# Exploring antibody replacements against a hydrogenase regulator

The target was an iron-only hydrogenase system regulator from Halanaerobiales, possibly a single domain of it. The site was a mostly helical surface rich in acidic side chains. The binder was an antibody Fv, with its heavy chain (HC) and light chain (LC) each numbered sequentially.

Target: MKTSNVMAILIDKRTNSAPKVQEILTTYGSIIETRLGIHETDDSQEEGLILLVLRDDKEEISNLADELKEVTGVKVNTMELKFHE

Starting binder: VH: QVQLQQSGAELVKPGASVKLSCKASGYTFTRYAMHWVKQRPGQGLEWIGEIIIYNGKINYNQIFEGKATLTVDKSSTTAYLQLSSLTSEDSAVYYCARGPPVSHKLNYWGQGTSVTVSS VL: DIVMTQSPSSLTVTAGEKVTMTCKSSQSLLSDNGIRNHVTWYQQIPGQPPKLLIYWNTTRYSGVPDRFTGSGSGTDFTLTISSVQAEDLAVYYCQNYNDNTMTFGVGTKLELK

This is the structural model for those sequences.
Amino acid sequence: MKTSNVMAILIDKRTNSAPKVQEILTTYGSIIETRLGIHETDDSQEEGLILLVLRDDKEEISNLADELKEVTGVKVNTMELKFHE
Amino acid sequence: QVQLQQSGAELVKPGASVKLSCKASGYTFTRYAMHWVKQRPGQGLEWIGEIIIYNGKINYNQIFEGKATLTVDKSSTTAYLQLSSLTSEDSAVYYCARGPPVSHKLNYWGQGTSVTVSS
Amino acid sequence: DIVMTQSPSSLTVTAGEKVTMTCKSSQSLLSDNGIRNHVTWYQQIPGQPPKLLIYWNTTRYSGVPDRFTGSGSGTDFTLTISSVQAEDLAVYYCQNYNDNTMTFGVGTKLELK
């Protein structure tokens, strides 16, 4: 049964961490099937959000999450979704 | 499935050189660094160095500079440890171990290669 | 280079006992953002390669039983086994990676009576 993996990345723009996040994502390009960047259109401009659909590679997903969590001002959550039966 | 398959035991004479291999499979070879660790009989773990496969950068433990040379063949996904000017102090088990960036946890290890230096 | 000092060098215990061993670093291992301590623990059963137990001080690697717990901060770290079992007989190593250099402690040997 196929597994769908989704990762959400929240970036505090006040920390200037977006370039580092992009650098990390580039190194993991081989497991990123889809990337959606949500450009904020409200006045706050304090946060950035990136959503990823990832190839089912549990170790690489864990490595990506670990690298992102070390970046100041970045929060990461990963969701694994699958149908069983 | 991640596997690190190391070359077989070596019996060598003092003053010679030996080249140990570590064949990697089951993962994206260039994503990780390959580390080498020495363990003398009954002793602890001693880090020799790492080669960062993506860019070829090598970081040595200072005490192994001049003794150890790390290389890699990306096409065969094989890492190598060469030991030169062998002495009895080089008799040990040598492990290769794979480490991801950032955390540097060594989560997969080869079975080890025994090197015995005898006169 | 960071020096990792482990103590005690060996422990002899009865099955089911709680065991504590320590690892002290010569410099703080706390990350610059104050969130993580960069210490890793390994178990080595005689005749086998080392196995990863815990990384970043408190994160158990996949498949590691919850009786293994890492704790501490800064320079002082502890590995605790809440109820020792026969398969836990091994040498335990702490490790860090700093400034492109990996360093292991000398190990703590765990034995049963």
């Amino acid at each position: 049964m196929k597994t769908s993996n989704v990762m959400a990345i929240l970036i505090d723009k006040r920390t200037n961490s977006a370039p580092k996040v992009q650098e990390i994502l580039t190194t993991y390009g081989s497991i990123i099937e889809t990337r959606l960047g949500i450009h904020e259109t409200d006045d706050s401009q304090e946060e950035g959000l990136i959503l990823l659909v990832l190839r089912d590679d549990k170790e690489e997903i864990s490595n990506l999450a670990d690298e992102l969590k070390e970046v100041t001002g970045v929060k990461v959550n990963t969701m694994e979704l699958k149908f069983h039966e | 499935q991640v596997q690190l398959q190391q070359s077989g035991a070596e019996l060598v004479k003092p003053g010679a050189s030996v080249k140990l291999s570590c064949k990697a499979s089951g993962y994206t070879f260039t994503r990780y660094a390959m580390h080498w660790v020495k363990q003398r009989p009954g002793q602890g773990l001693e880090w020799i160095g790492e080669i960062i496969i993506y860019n070829g950068k090598i970081n040595y433990n200072q005490i192994f500079e001049g003794k150890a040379t790390l290389t890699v063949d990306k096409s065969s996904t094989t890492a190598y440890l060469q030991l030169s000017s062998l002495t009895s102090e080089d008799s040990a088990v040598y492990y290769c171990a794979r480490g991801p960036p950032v955390s540097h946890k060594l989560n997969y290890w080869g079975q080890g290669t025994s090197v015995t230096v005898s006169s | 280079d960071i020096v990792m000092t482990q103590s005690p060098s060996s422990l002899t215990v009865t099955a089911g006992e709680k065991v504590t061993m320590t690892c002290k670093s010569s410099q703080s291992l706390l990350s610059d953002n104050g969130i993580r301590n960069h210490v890793t623990w390994y178990q080595q059963i005689p005749g086998q390669p080392p196995k990863l137990l815990i990384y970043w001080n408190t994160t158990r690697y996949s498949g590691v039983p919850d009786r293994f717990t890492g704790s501490g901060s800064g320079t002082d770290f502890t590995l605790t086994i809440s109820s020792v079992q026969a398969e836990d007989l091994a040498v335990y190593y702490c490790q860090n990676y700093n400034d492109n250099t990996m360093t292991f402690g000398v190990g703590t040997k765990l034995e049963l009576k």

All structures and effects here were computed, so they remain predictions that no experiment has checked. Each candidate was built on the template, the best design at that point. The starting binder had no reliable placement on the target.

## 1. HC P101K and LC N33H

With HC P101K and LC N33H, the binder was predicted to bind more weakly than the template. Neither design docked convincingly, so contacts offered no explanation.

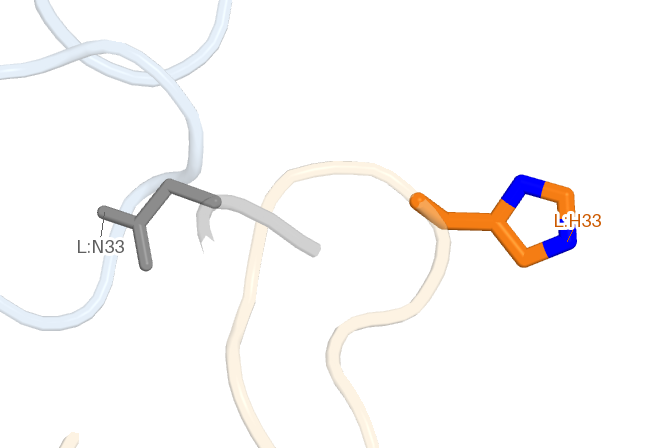
LC N33H, with the old binder overlaid on the new pose and no target residue near enough to draw (close-ups show old side chains gray, new ones orange and target residues blue). Dashes in these pictures mark polar contacts in a single prediction; a bond that most other predictions lack is treated as absent in the text.

## 2. HC S103T and LC Y55L

The estimated affinity of the HC S103T, LC Y55L candidate was far higher, and it became the template. A defined pose emerged, with HC T103 in CDR-H3 resting against target D66 and E67 and hydrogen-bonding to E67, including through its backbone. Threonine keeps serine's hydroxyl and adds a methyl, which may have improved the fit. Framework residue LC L55 made no consistent contact, though an indirect contribution remained possible.

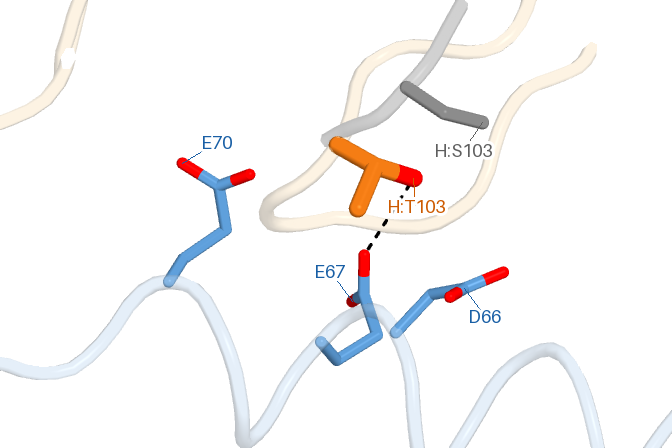
HC S103T beside target D66, E67 and E70.

## 3. LC N33D and LC R36G

LC N33D and LC R36G greatly loosened the modelled grip. In CDR-L1, N33 had hydrogen-bonded to the target's K69 backbone, while R36 formed salt bridges with target D66 and E70. The pose became uncertain, plausibly because the loop lost positive charge and gained negative charge beside an acidic surface.

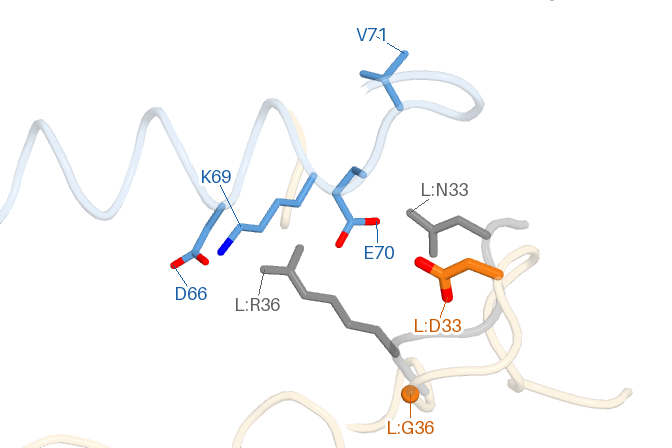
LC R36G and N33D overlaid on the earlier pose, near target D66, K69, E70 and V71.

## 4. HC P100S and LC I35T

Together, HC P100S and LC I35T sharply weakened predicted binding. HC P100 had leaned against target E67, while LC I35 only grazed target K69. No dependable pose remained. Losing proline's rigid ring may have relaxed CDR-H3, although the replacements were not tested separately.

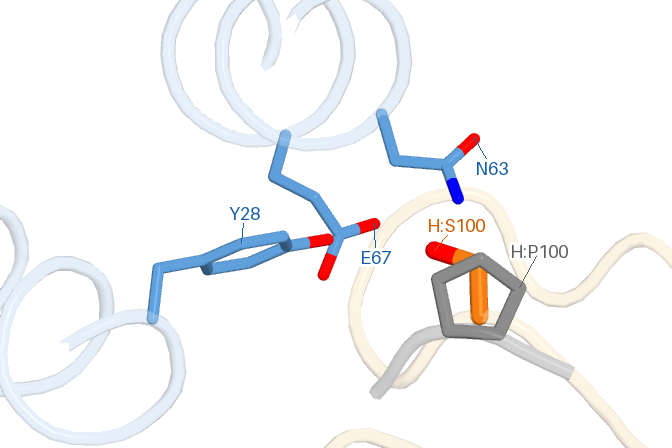
HC P100S overlaid on the earlier pose, near target Y28, N63 and E67.

## 5. HC R31S and HC T103K

The computed verdict on HC R31S with HC T103K was little change, and the template stayed. In CDR-H1, S31 kept arginine's hydrogen bond to target S30 but gave up its salt bridge to E60 and its contacts with T27 and Y28. HC K103 had no stable contact. New interactions, from HC Y32 to target E59 and HC Y54 to target G29, may have compensated.

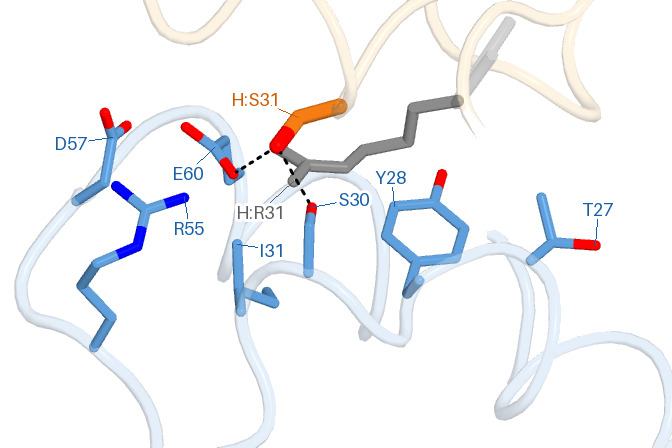
HC R31S among target residues including T27, Y28, S30 and E60.

## 6. HC R31Y and HC P100H

A candidate carrying HC R31Y and HC P100H was expected to bind far more weakly. It had no settled pose. Tyrosine could not reproduce R31's salt bridge to target E60, but serine had lacked that too, which cast some suspicion on the bulky histidine replacing proline beside target E67.

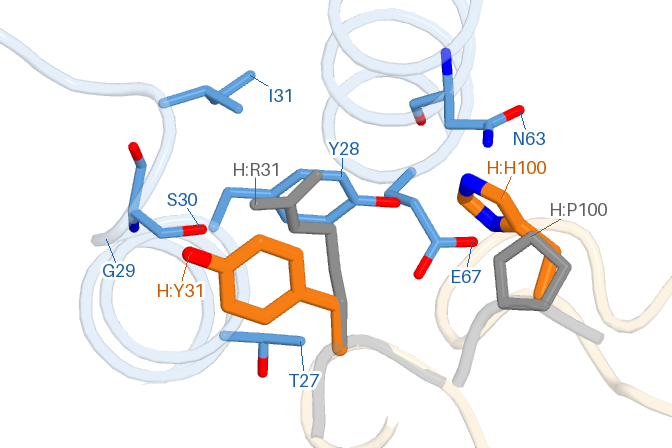
HC R31Y and P100H overlaid on the earlier pose, near target T27, Y28, S30, N63 and E67.

## 7. HC K105R and HC Y108K

Affinity for the HC K105R, HC Y108K candidate was estimated to be far below the template's. In CDR-H3, K105 had hydrogen-bonded to target N63, and Y108 had brushed target E59. Placement became unreliable despite the added positive charge, so simple attraction to an acidic site did not explain the result.

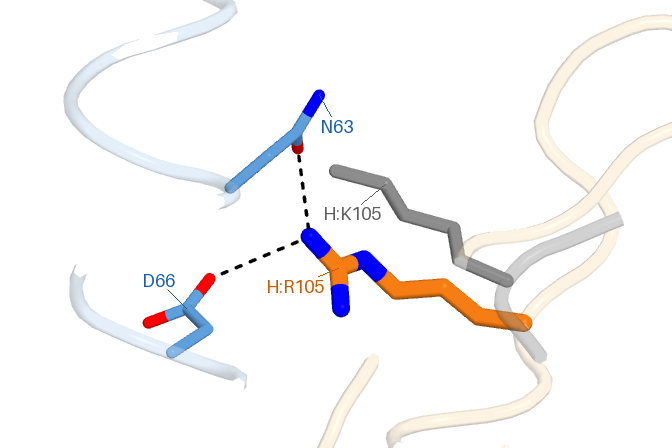
HC K105R beside target N63 and D66.

## 8. HC Y32L and LC Y97W

HC Y32L and LC Y97W left the predicted hold much looser. HC Y32 had hydrogen-bonded to target E60 and N63, and LC Y97, in CDR-L3, to target E70. Both replacements removed a hydroxyl suited to these polar partners, which may be why the binder no longer docked clearly.

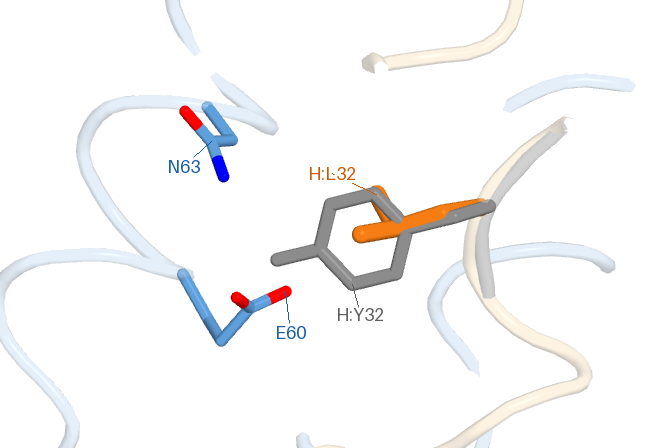
HC Y32L overlaid on the earlier pose, near target E60 and N63.

## 9. HC N107Q and LC N33D

HC N107Q with LC N33D strengthened modelled binding, and both entered the template. HC N107 had only skimmed target E59, whereas the longer glutamine hydrogen-bonded to N63. HC Y108 also gained a hydrogen bond to E59.

LC D33 made no lasting contact. LC R36 took over its former bond to the target's K69 backbone and let go of D66. Credit could not be divided, but D33 was evidently tolerable here, with R36 retained.

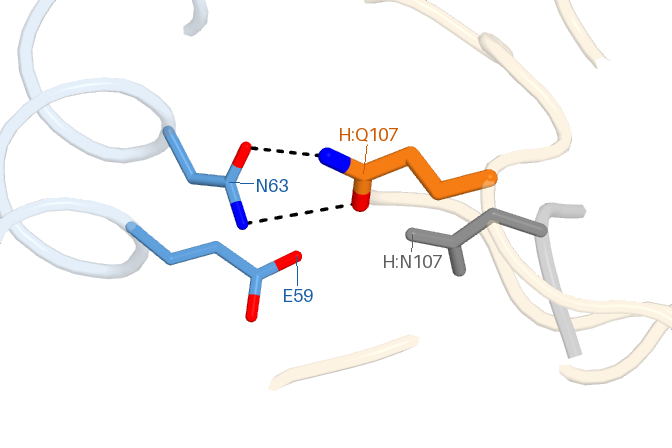
HC N107Q beside target E59 and N63.

## 10. HC V102L

HC V102L was predicted to be beneficial and was carried forward. Like valine, leucine nestled against target E67 and E70 and hydrogen-bonded to E67 through its backbone. The partners were unchanged, so the gain may have come from a longer nonpolar side chain filling the space better.

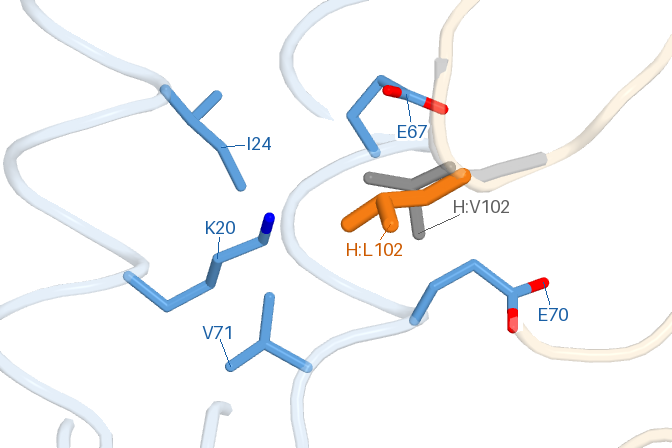
HC V102L among target K20, I24, E67, E70 and V71.

## 11. HC L102R

With HC L102R, the binder was predicted to bind much more weakly than the template. Arginine gave up leucine's contacts with target E67 and E70 and lay against the similarly charged target K20. Neighboring HC T103 lost its hydrogen bonds to E67, suggesting that the loop had been unseated.

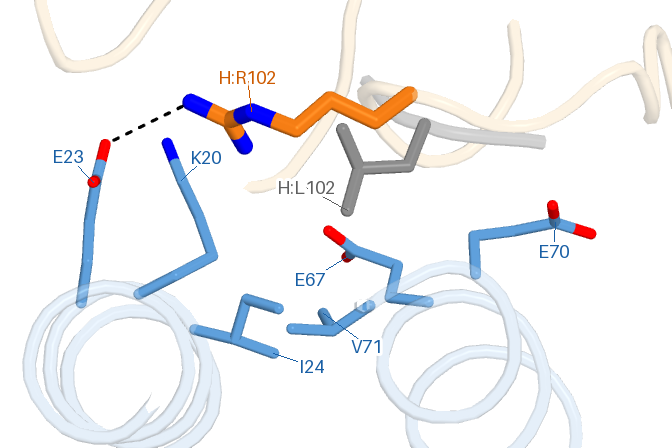
HC L102R among target K20, E23, I24, E67, E70 and V71.

## 12. HC P100L

The HC P100L candidate's estimated affinity was far lower. Leucine still touched target E67 and also reached N63, while HC R98 and LC R36 gained salt bridges. However, HC T103 lost its bonds to E67. Proline's effect on loop shape probably mattered more than the added contacts.

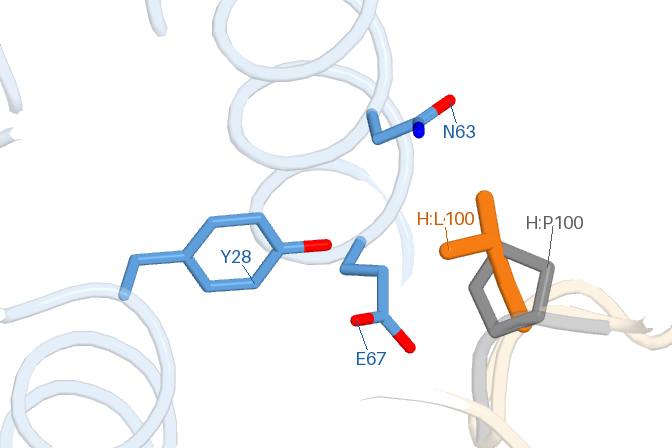
HC P100L beside target Y28, N63 and E67.

## 13. HC Y54T

HC Y54T greatly slackened the computed grip. This CDR-H2 tyrosine had lain against target E23 and T27 and hydrogen-bonded to E23. Threonine retained only the T27 contact, apparently too short to reach E23. HC R31 also lost its hydrogen bond to the target's T27 backbone.

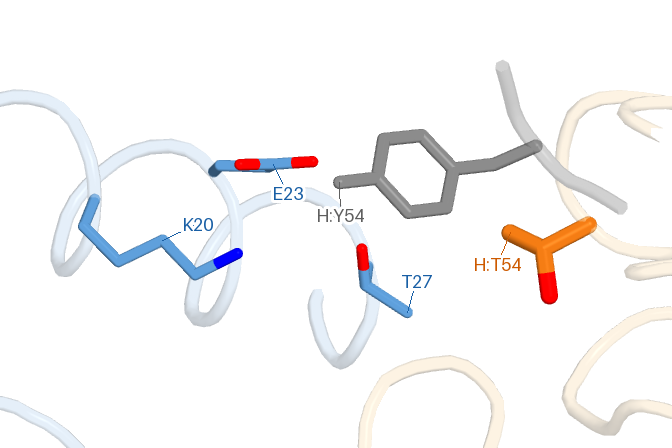
HC Y54T beside target K20, E23 and T27.

## 14. HC K105H and LC W56V

The combined effect of HC K105H and LC W56V was to weaken predicted binding severely. HC K105 had a hydrogen bond to target N63 and a salt bridge to D66. LC W56, in CDR-L2, covered D66 and hydrogen-bonded to E70. Histidine is shorter and usually neutral, and valine's side chain cannot donate a hydrogen bond, so either could have cost the binder its defined pose.

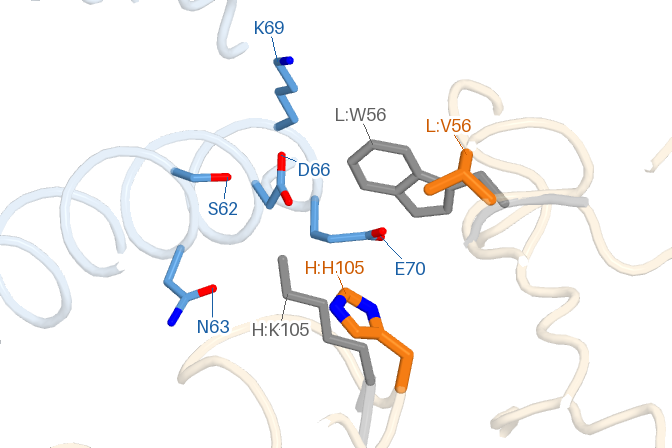
LC W56V and HC K105H overlaid on the earlier pose, near target N63, D66, K69 and E70.

## 15. HC P100H

On its own, HC P100H was predicted to be strongly detrimental. Proline's fit against target E67 gave way to an uncertain pose. Alongside the serine and leucine results, this pointed to a need for proline's compact, constraining ring.

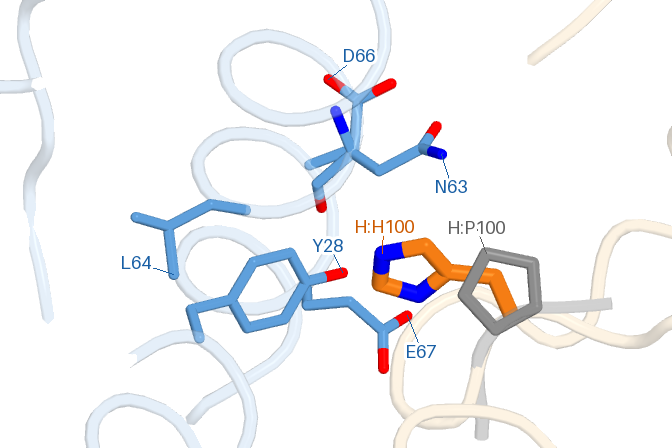
HC P100H overlaid on the earlier pose, near target Y28, N63, L64, D66 and E67.

## 16. HC P101A and HC L102R

The candidate with HC P101A and HC L102R was expected to bind far more weakly. Alanine, like proline, only grazed target E67. This time R102 formed salt bridges with target E23 and E67, yet leucine's backbone bond and HC T103's bonds to E67 disappeared again. A displaced loop thus explained both arginine candidates better than repulsion from K20 alone.

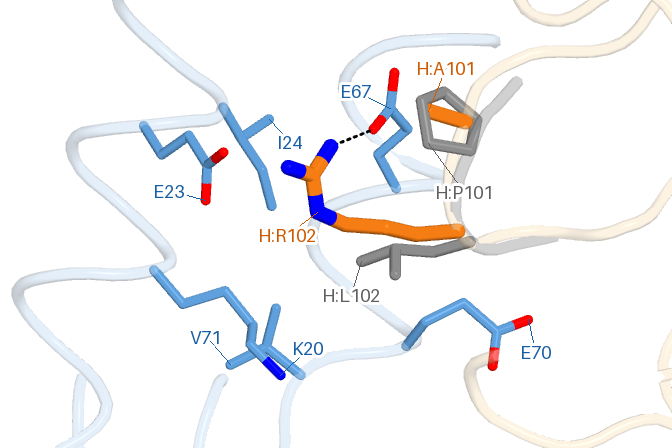
HC L102R and P101A near target K20, E23, I24, E67, E70 and V71.

## 17. HC P101W and HC L102F

Estimated affinity with HC P101W and HC L102F fell far below the template's. P101 had lightly touched target E67, and L102 had fitted against E67 and E70. The candidate found no convincing pose, perhaps because adjacent aromatic rings crowded the loop.

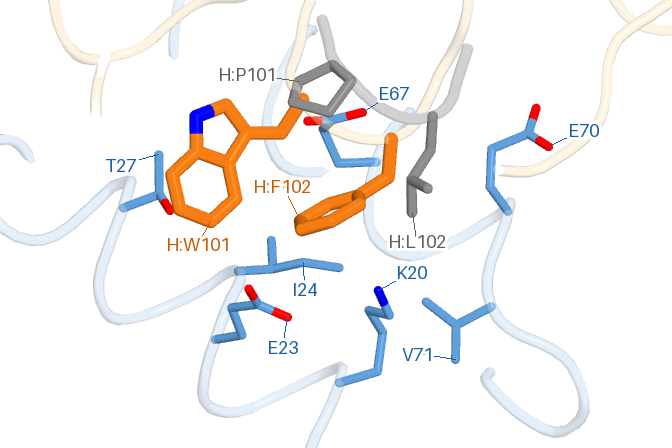
HC L102F and P101W near target K20, E23, I24, T27, E67, E70 and V71.

## What the predictions favored

The best design was candidate 10, carrying HC V102L, S103T and N107Q with LC N33D and Y55L. It had a confidently modelled interface and was predicted to bind far better than the starting binder.

Final binder: VH: QVQLQQSGAELVKPGASVKLSCKASGYTFTRYAMHWVKQRPGQGLEWIGEIIIYNGKINYNQIFEGKATLTVDKSSTTAYLQLSSLTSEDSAVYYCARGPPLTHKLQYWGQGTSVTVSS VL: DIVMTQSPSSLTVTAGEKVTMTCKSSQSLLSDDGIRNHVTWYQQIPGQPPKLLILWNTTRYSGVPDRFTGSGSGTDFTLTISSVQAEDLAVYYCQNYNDNTMTFGVGTKLELK

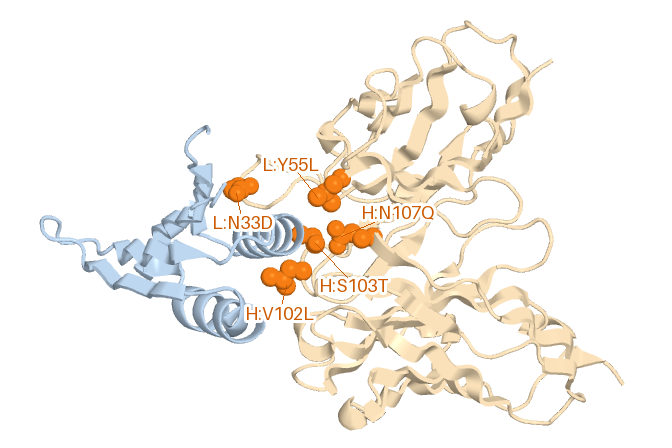
The final complex, with the target pale blue, the binder pale orange and side chains differing from the start as orange spheres.

The predictions favored a precisely shaped CDR-H3 against target E67 and E70, with proline at HC 100 and a medium-sized aliphatic residue, preferably leucine, at HC 102. HC T103 supplied hydrogen bonds to E67, although its loss was tolerated alongside HC R31S.

Around this core, the preferred design offered hydrogen-bond donors to polar target residues. HC Y54 reached E23, HC Y32 met E60 and N63, HC Q107 met N63, and HC Y108 met E59. LC H38, W56 and Y97 surrounded E70. HC K105 and R31 paired their positive charges with D66 and E60, while LC R36 rested against K69. Many of these residues changed only in pairs, and H38 never changed, so their individual importance was less certain.

The models argued against replacing HC P100, shortening HC Y54, putting arginine at HC 102, or installing aromatic rings at both HC 101 and 102. Even on this acidic surface, extra salt bridges did not rescue candidates that disturbed the loop's fit against E67.